Biochemist: The target is the GrpE protein from Eubacteriales: MNLIGKWKVKELPVYPEPGKMIFVAVEDFPKYITDEDLLNDYMQQASFIYEFCEDGTVETMMPIPEEMMEKAKEQGAKIKGNYGVIDTTVWKEEDGKIFYDTKINGTVMDEPVSSFAEIKEAEDGTIRFNAGFTVLERV

The starting binder is a nanobody, numbered sequentially: QVQLQESGGGLVQAGGSLRLSCAASGSTFFIKVMGWYRQAPGKQRELVAVIYYESTKYADSVKGRFTISRDNAKNTVYLQMDSLRPEDTAVYYCNARPAVNPFLAYWGQGTQVTVSS

Folding the sequences together gives this model.
Amino acid sequence: MNLIGKWKVKELPVYPEPGKMIFVAVEDFPKYITDEDLLNDYMQQASFIYEFCEDGTVETMMPIPEEMMEKAKEQGAKIKGNYGVIDTTVWKEEDGKIFYDTKINGTVMDEPVSSFAEIKEAEDGTIRFNAGFTVLERV
Amino acid sequence: QVQLQESGGGLVQAGGSLRLSCAASGSTFFIKVMGWYRQAPGKQRELVAVIYYESTKYADSVKGRFTISRDNAKNTVYLQMDSLRPEDTAVYYCNARPAVNPFLAYWGQGTQVTVSS
């Protein structure tokens, strides 16, 4: 399994009622999300690119509007083309499995648990990221 | 990257007031939800208040006493805490995240609030 490269958002979770979650494809968001502000925020989240780099990093990138590019640079953002890196984590391979650092720190019975989660490529070529809450497909 | 810096904590007598501030810096374009959580000794971290656009939500224990507000120009969220009680004693943490992905979230280092009898 080779995850190197860029991944785009295919599906995000939508909550049609309390306690119920369904994954919805980006093109179907307007069918489920009627609030205009929330729909715009879903579209922003769907515009992110996740890049698995050979150096063991995973970069979350968002498109930066041209008028905001100078401000993003002044704020120290790492720029890659028309994208700015907004978050970075790491991935690693152990015993033929690939893991990434979720950065979620917790305990079970007062014992720390690992923040790393395994990434598995599904039969349709998708992967789950962000603790399983983002479905990605290859760019 | 996003960094959160809390301020405004301290020691106050019961019935008093404090105002907490949390300034967000860095690449904040995707930050849509901001809020306050607190953790008392021996307890789990709990939600106090959250703001998304003009919508606010409060824990039942603080409704009517605490008010969350946001200054978008300064990327700063505030928690006005009135009629403080000893049970409000905790470390208060600022939280910031996108609307859709709570796991892409940032936390401040926390600020201590101590309410004496």

Structural biologist: All structures and outcomes here are computed estimates that experiments would have to confirm.

Biochemist: What does F30R + F103G do to the binder?

Structural biologist: It is predicted to destabilize the complex greatly, leaving no reliable pose. In CDR1, F30 lies against target F48, M62 and I86; in CDR3, F103 meets target I104, A131 and F133. Both patches are hydrophobic, so adding a charge at one and removing a ring from the other could each be costly.

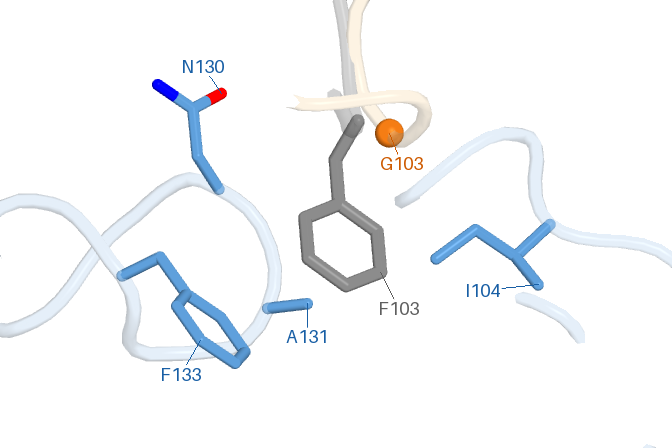
F103G overlaid on the earlier pose near target I104, A131 and F133, with the old side chain gray, the new orange and target residues blue. In every panel, a dashed line is a polar contact in that particular model; a bond that most other predictions lack is treated as absent in the text.

Biochemist: And K32R + V100P?

Structural biologist: That design is expected to be a much weaker binder, with no trustworthy placement. K32 in CDR1 forms a salt bridge with target D41, while V100 in CDR3 rests on target Y42 and Q45. Arginine keeps the charge but changes its geometry, and proline restricts the backbone.

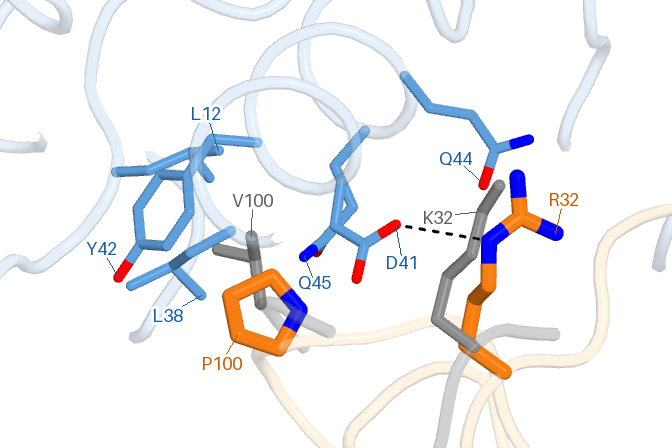
K32R + V100P near target D41, Y42 and Q45.

Biochemist: How about P98N + V100N, both in CDR3?

Structural biologist: By the score it is far inferior, and its pose is uncertain. P98 and V100 both lean on the target helix at Q45. Asparagines may loosen the loop and replace nonpolar packing with amides that need partners.

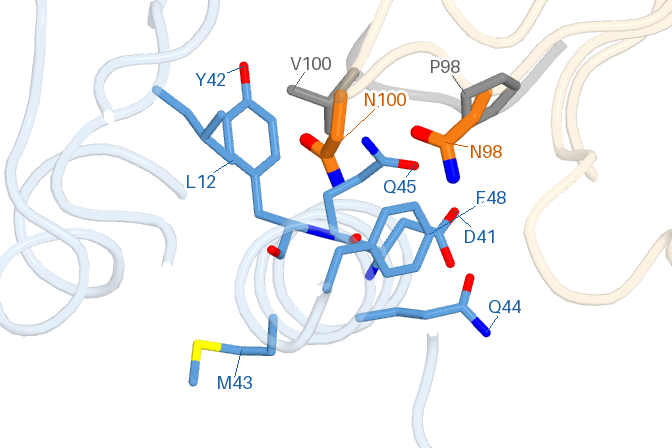
P98N + V100N overlaid on the earlier pose near target Y42 and Q45.

Biochemist: What happens with F29M + V100Q?

Structural biologist: These edits are expected to reduce affinity sharply, and no dependable pose emerges. F29 in CDR1 nestles against target M62 and M68. Methionine stays hydrophobic but is more flexible, while glutamine puts a longer, polar chain where valine meets target Y42.

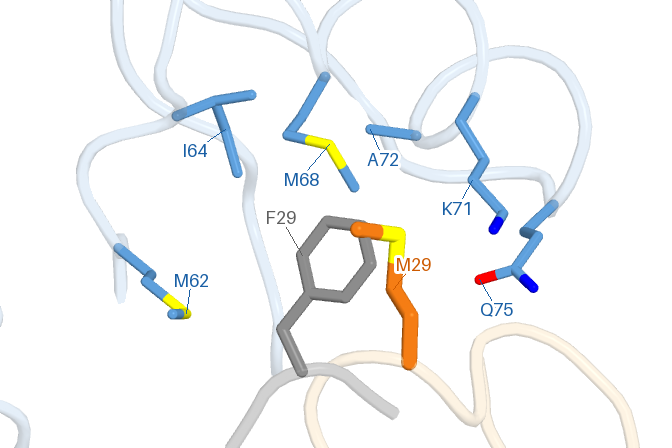
F29M near target M62 and M68.

Biochemist: Next is S27D + V100M.

Structural biologist: A far weaker binder is expected, with its position unresolved. S27 in CDR1 only grazes target Q75, A77 and I86. Aspartate may be unwelcome on this acidic target, or methionine may fit valine's place poorly.

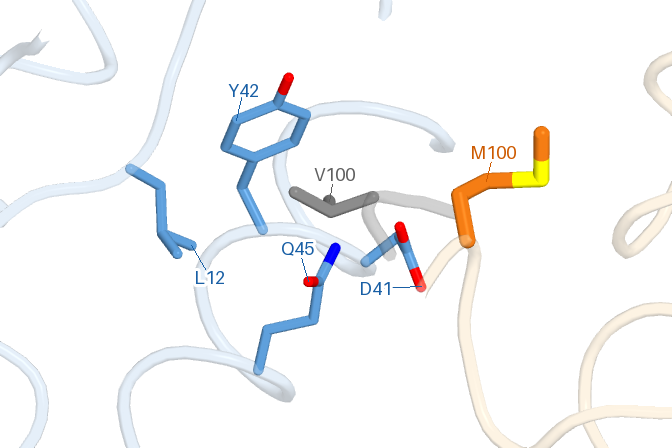
V100M near target L12, Y42 and Q45.

Biochemist: How does F29M + Y53F fare?

Structural biologist: It is much inferior by the score and has no convincing pose. Y53 in CDR2 lies along target D37 and D41, hydrogen-bonding to D41. Phenylalanine lacks the hydroxyl for that bond, though losing the F29 ring beside target M62 could also matter.

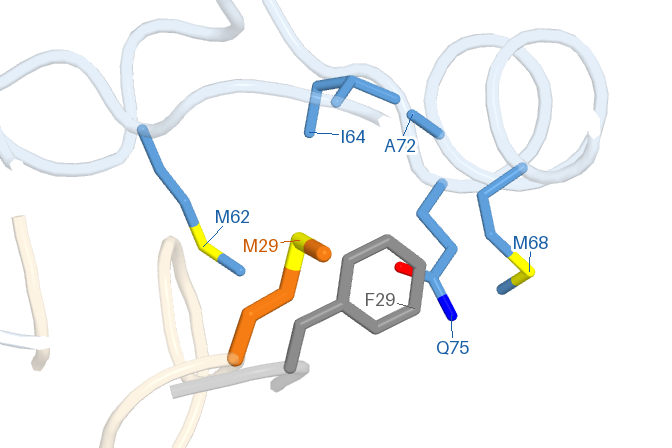
F29M beside target M62 and M68.

Biochemist: What about G26T + Y53D?

Structural biologist: The pair is predicted to destabilize the complex severely, with no clear placement. G26 in CDR1 merely brushes target Q75, although threonine could constrain the loop. The likelier problem is an aspartate facing target D37 and D41, where like charges repel.

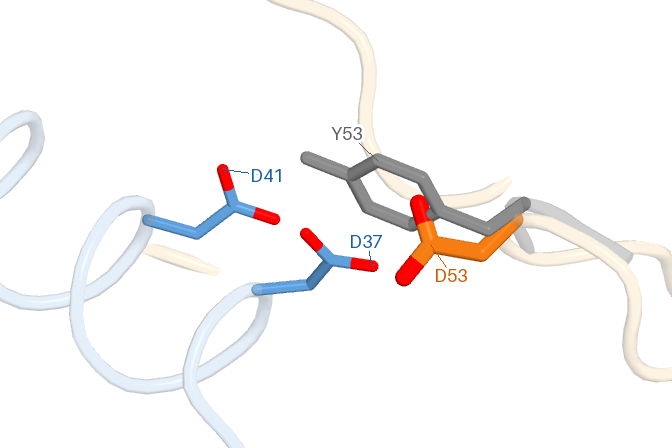
Y53D overlaid on the earlier pose near target D37 and D41.

Biochemist: And adjacent prolines, A99P + V100P?

Structural biologist: They are expected to reduce affinity greatly, and the pose is unreliable. A99 sits against target D41, with V100 on the neighboring Y42 and Q45. Following the binder's P98, more prolines may stiffen CDR3 into a shape that cannot follow this helix.

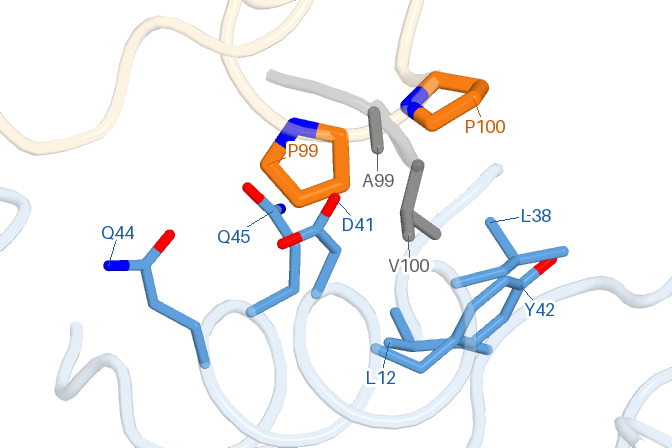
A99P + V100P near target D41, Y42 and Q45.

Biochemist: What comes of Y52W + L104F?

Structural biologist: This design is expected to be a far weaker binder, without a credible pose. Y52 in CDR2 contacts target L38 and hydrogen-bonds to D41, while L104 in CDR3 meets target D87. Both replacements are bulkier and may crowd the interface, and tryptophan also lacks the hydroxyl.

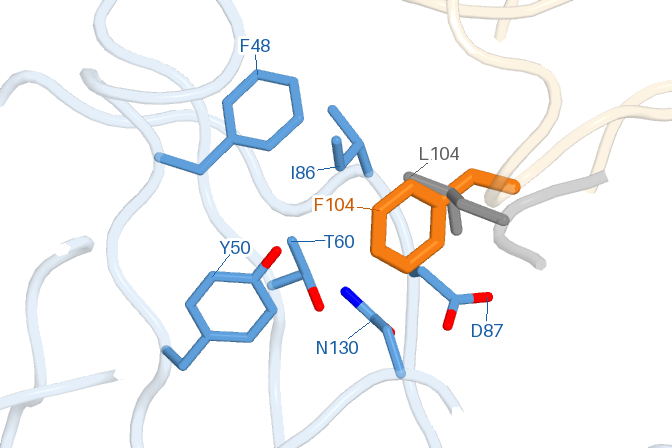
L104F near target F48, I86 and D87.

Biochemist: How does F29M + Y106H compare?

Structural biologist: It is inferior by the score, so the starting design remains the current lead. Y106 in CDR3 hydrogen-bonds to target D87 and the I86 backbone; the shorter histidine makes no lasting contact. M29 keeps target M62 but loses M68.

The binder also shifts. Its K32 gains a hydrogen bond to target Q44 and its N101 trades target N130 for F133, while its F30 and L104 lose M62 and D87, respectively. This suggests Y106 helps anchor the pose.

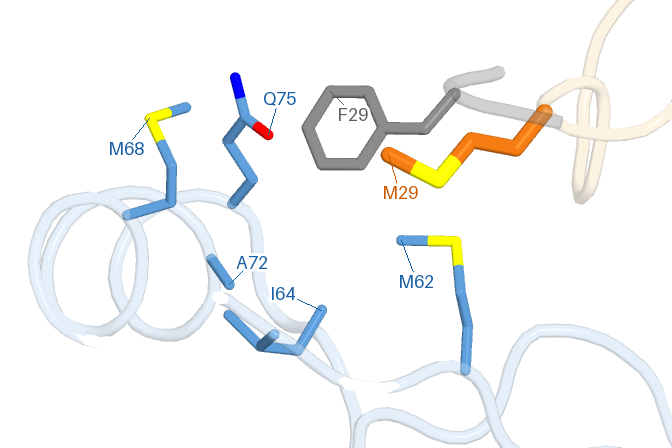
F29M alongside target M62 and M68.

Biochemist: What about F29L + P98A?

Structural biologist: This is expected to enhance affinity and becomes the current lead. L29 keeps target M62, gives up M68 and gains a backbone hydrogen bond to Q44. A98 only skims target Q45, where proline sat snugly. Elsewhere, binder L104 gains target F48, while binder F30 loses M62. A smaller hydrophobe and a freer CDR3 may let the loops settle better, but neither edit is isolated.

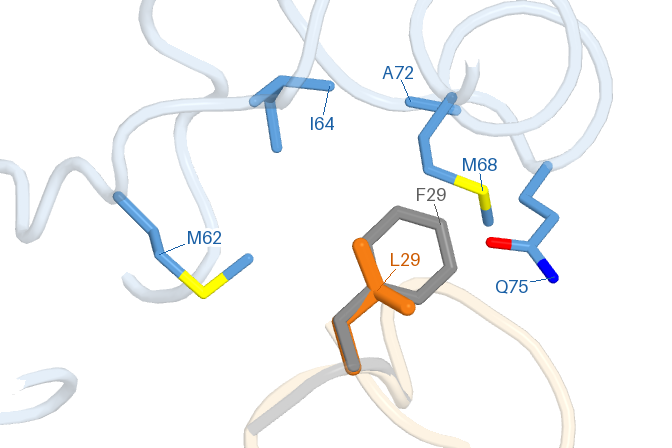
F29L near target M62 and M68.

Biochemist: On that background, what does Y53N + V100M do?

Structural biologist: It is expected to be a weaker binder than the current lead. N53 hardly reaches target D37 and loses the bond to D41. M100 keeps target Y42 and Q45 but exchanges L12, which valine touches in the current lead, for D41. Binder N101 moves from target N130 to Q45, and binder K32 and F103 lose packing against D41 and F133, respectively. The disturbance seems to spread across the loops.

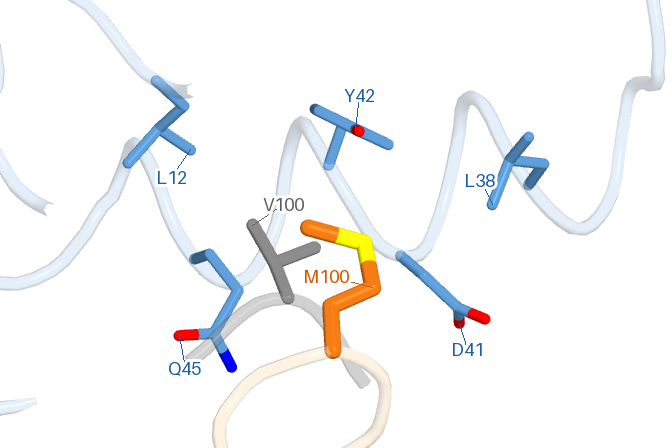
V100M near target L12, D41, Y42 and Q45.

Biochemist: And N101A + Y106L?

Structural biologist: A large drop in affinity is predicted, with no settled pose. N101 in CDR3 contacts target N130, which alanine may not reach. Leucine cannot reproduce the hydrogen bonds from Y106 to target I86 and D87, again hinting that the tyrosine is an anchor.

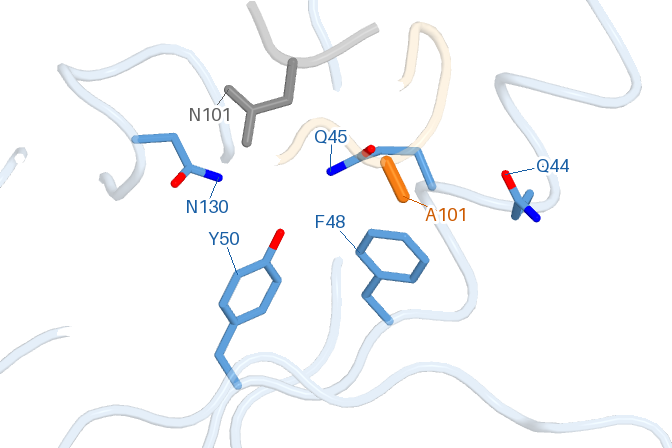
N101A overlaid on the earlier pose near target Q45 and N130.

Biochemist: What follows from Y52I + Y53R in CDR2?

Structural biologist: The design is far inferior by the score and cannot be placed reliably. Both tyrosines hydrogen-bond to target D41, with their rings against L38 and D37. Isoleucine cannot make that bond, and arginine, despite its complementary charge, may not replace a ring's fit.

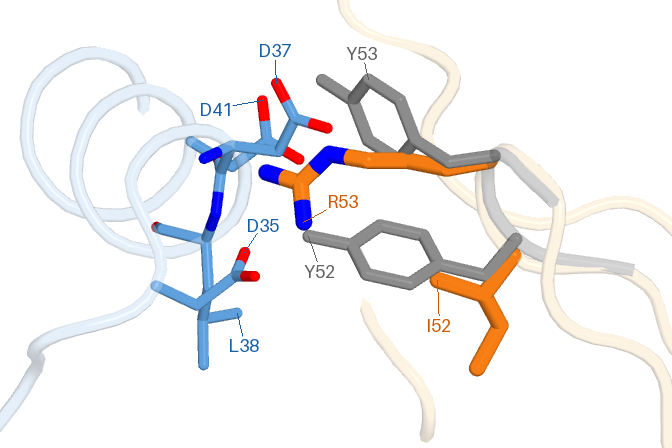
Y52I + Y53R overlaid on the earlier pose near target D37, L38 and D41.

Biochemist: And F30V + Y53R?

Structural biologist: That is predicted to destabilize the complex substantially. Yet V30 retains target I86 and adds F48, while R53 lies against target D37, hydrogen-bonds to its backbone and forms a salt bridge with D41. These contacts don't explain the result, although both edits remove an aromatic ring.

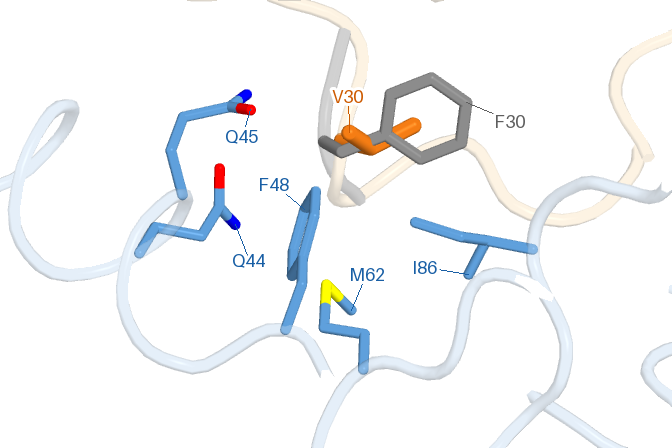
F30V near target F48, M62 and I86.

Biochemist: What does G26E + N101Y do?

Structural biologist: It is expected to be a stronger binder and becomes the current lead. Like glycine, E26 scarcely touches target Q75. Y101 leaves target N130 to lie against Y15, adding a backbone hydrogen bond to it. Binder V100 gains target P13 and a backbone hydrogen bond to Q45, and binder F30 regains M62, while Y106 loses its bond to the target I86 backbone. The new aromatic contact is a plausible cause, though the edits come only as a pair.

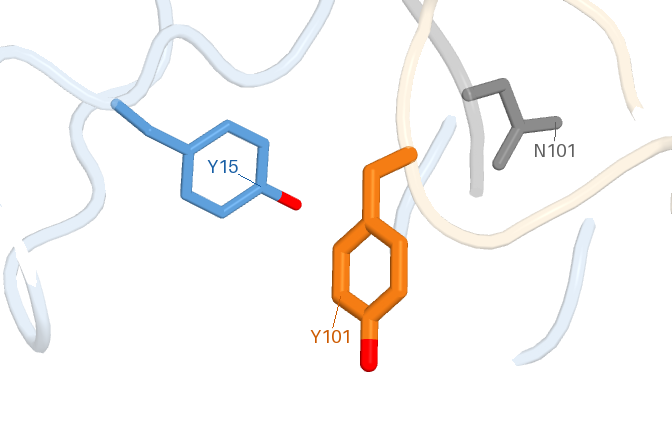
N101Y beside target Y15, with the old binder overlaid on the new pose.

Biochemist: Which design is best overall?

Structural biologist: The one carrying G26E + F29L + P98A + N101Y. It is far superior to the start by the score, with a confidently predicted interface.

Its sequence is: QVQLQESGGGLVQAGGSLRLSCAASESTLFIKVMGWYRQAPGKQRELVAVIYYESTKYADSVKGRFTISRDNAKNTVYLQMDSLRPEDTAVYYCNARAAVYPFLAYWGQGTQVTVSS

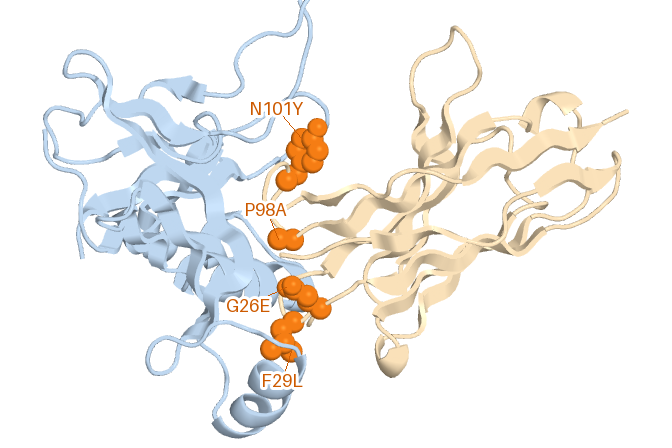
The whole final complex, target pale blue and binder pale orange, with side chains that differ from the start as orange spheres.

Biochemist: So what does this target want from a binder?

Structural biologist: The predictions favor surrounding target D41 with a positive charge and hydrogen-bonding aromatics, supplied by binder K32, Y52 and Y53, with a small A99 alongside. They favor hydrophobic side chains at binder L29 and F30 for the target's M62 and I86 patch.

In CDR3, the favored set is a compact V100 against target L12, P13, Y42 and Q45, an aromatic Y101 against Y15, and P102 and F103 around F133. Binder L104 covers target F48 and D87, and Y106 supplies a hydrogen bond to D87.

Every design replacing binder F30, Y52, Y53, V100 or Y106 is predicted to do worse, though paired edits leave individual blame uncertain. The predictions argue against extra prolines in CDR3, negative charge facing target D37 and D41, and giving up those aromatic rings, even for a new salt bridge.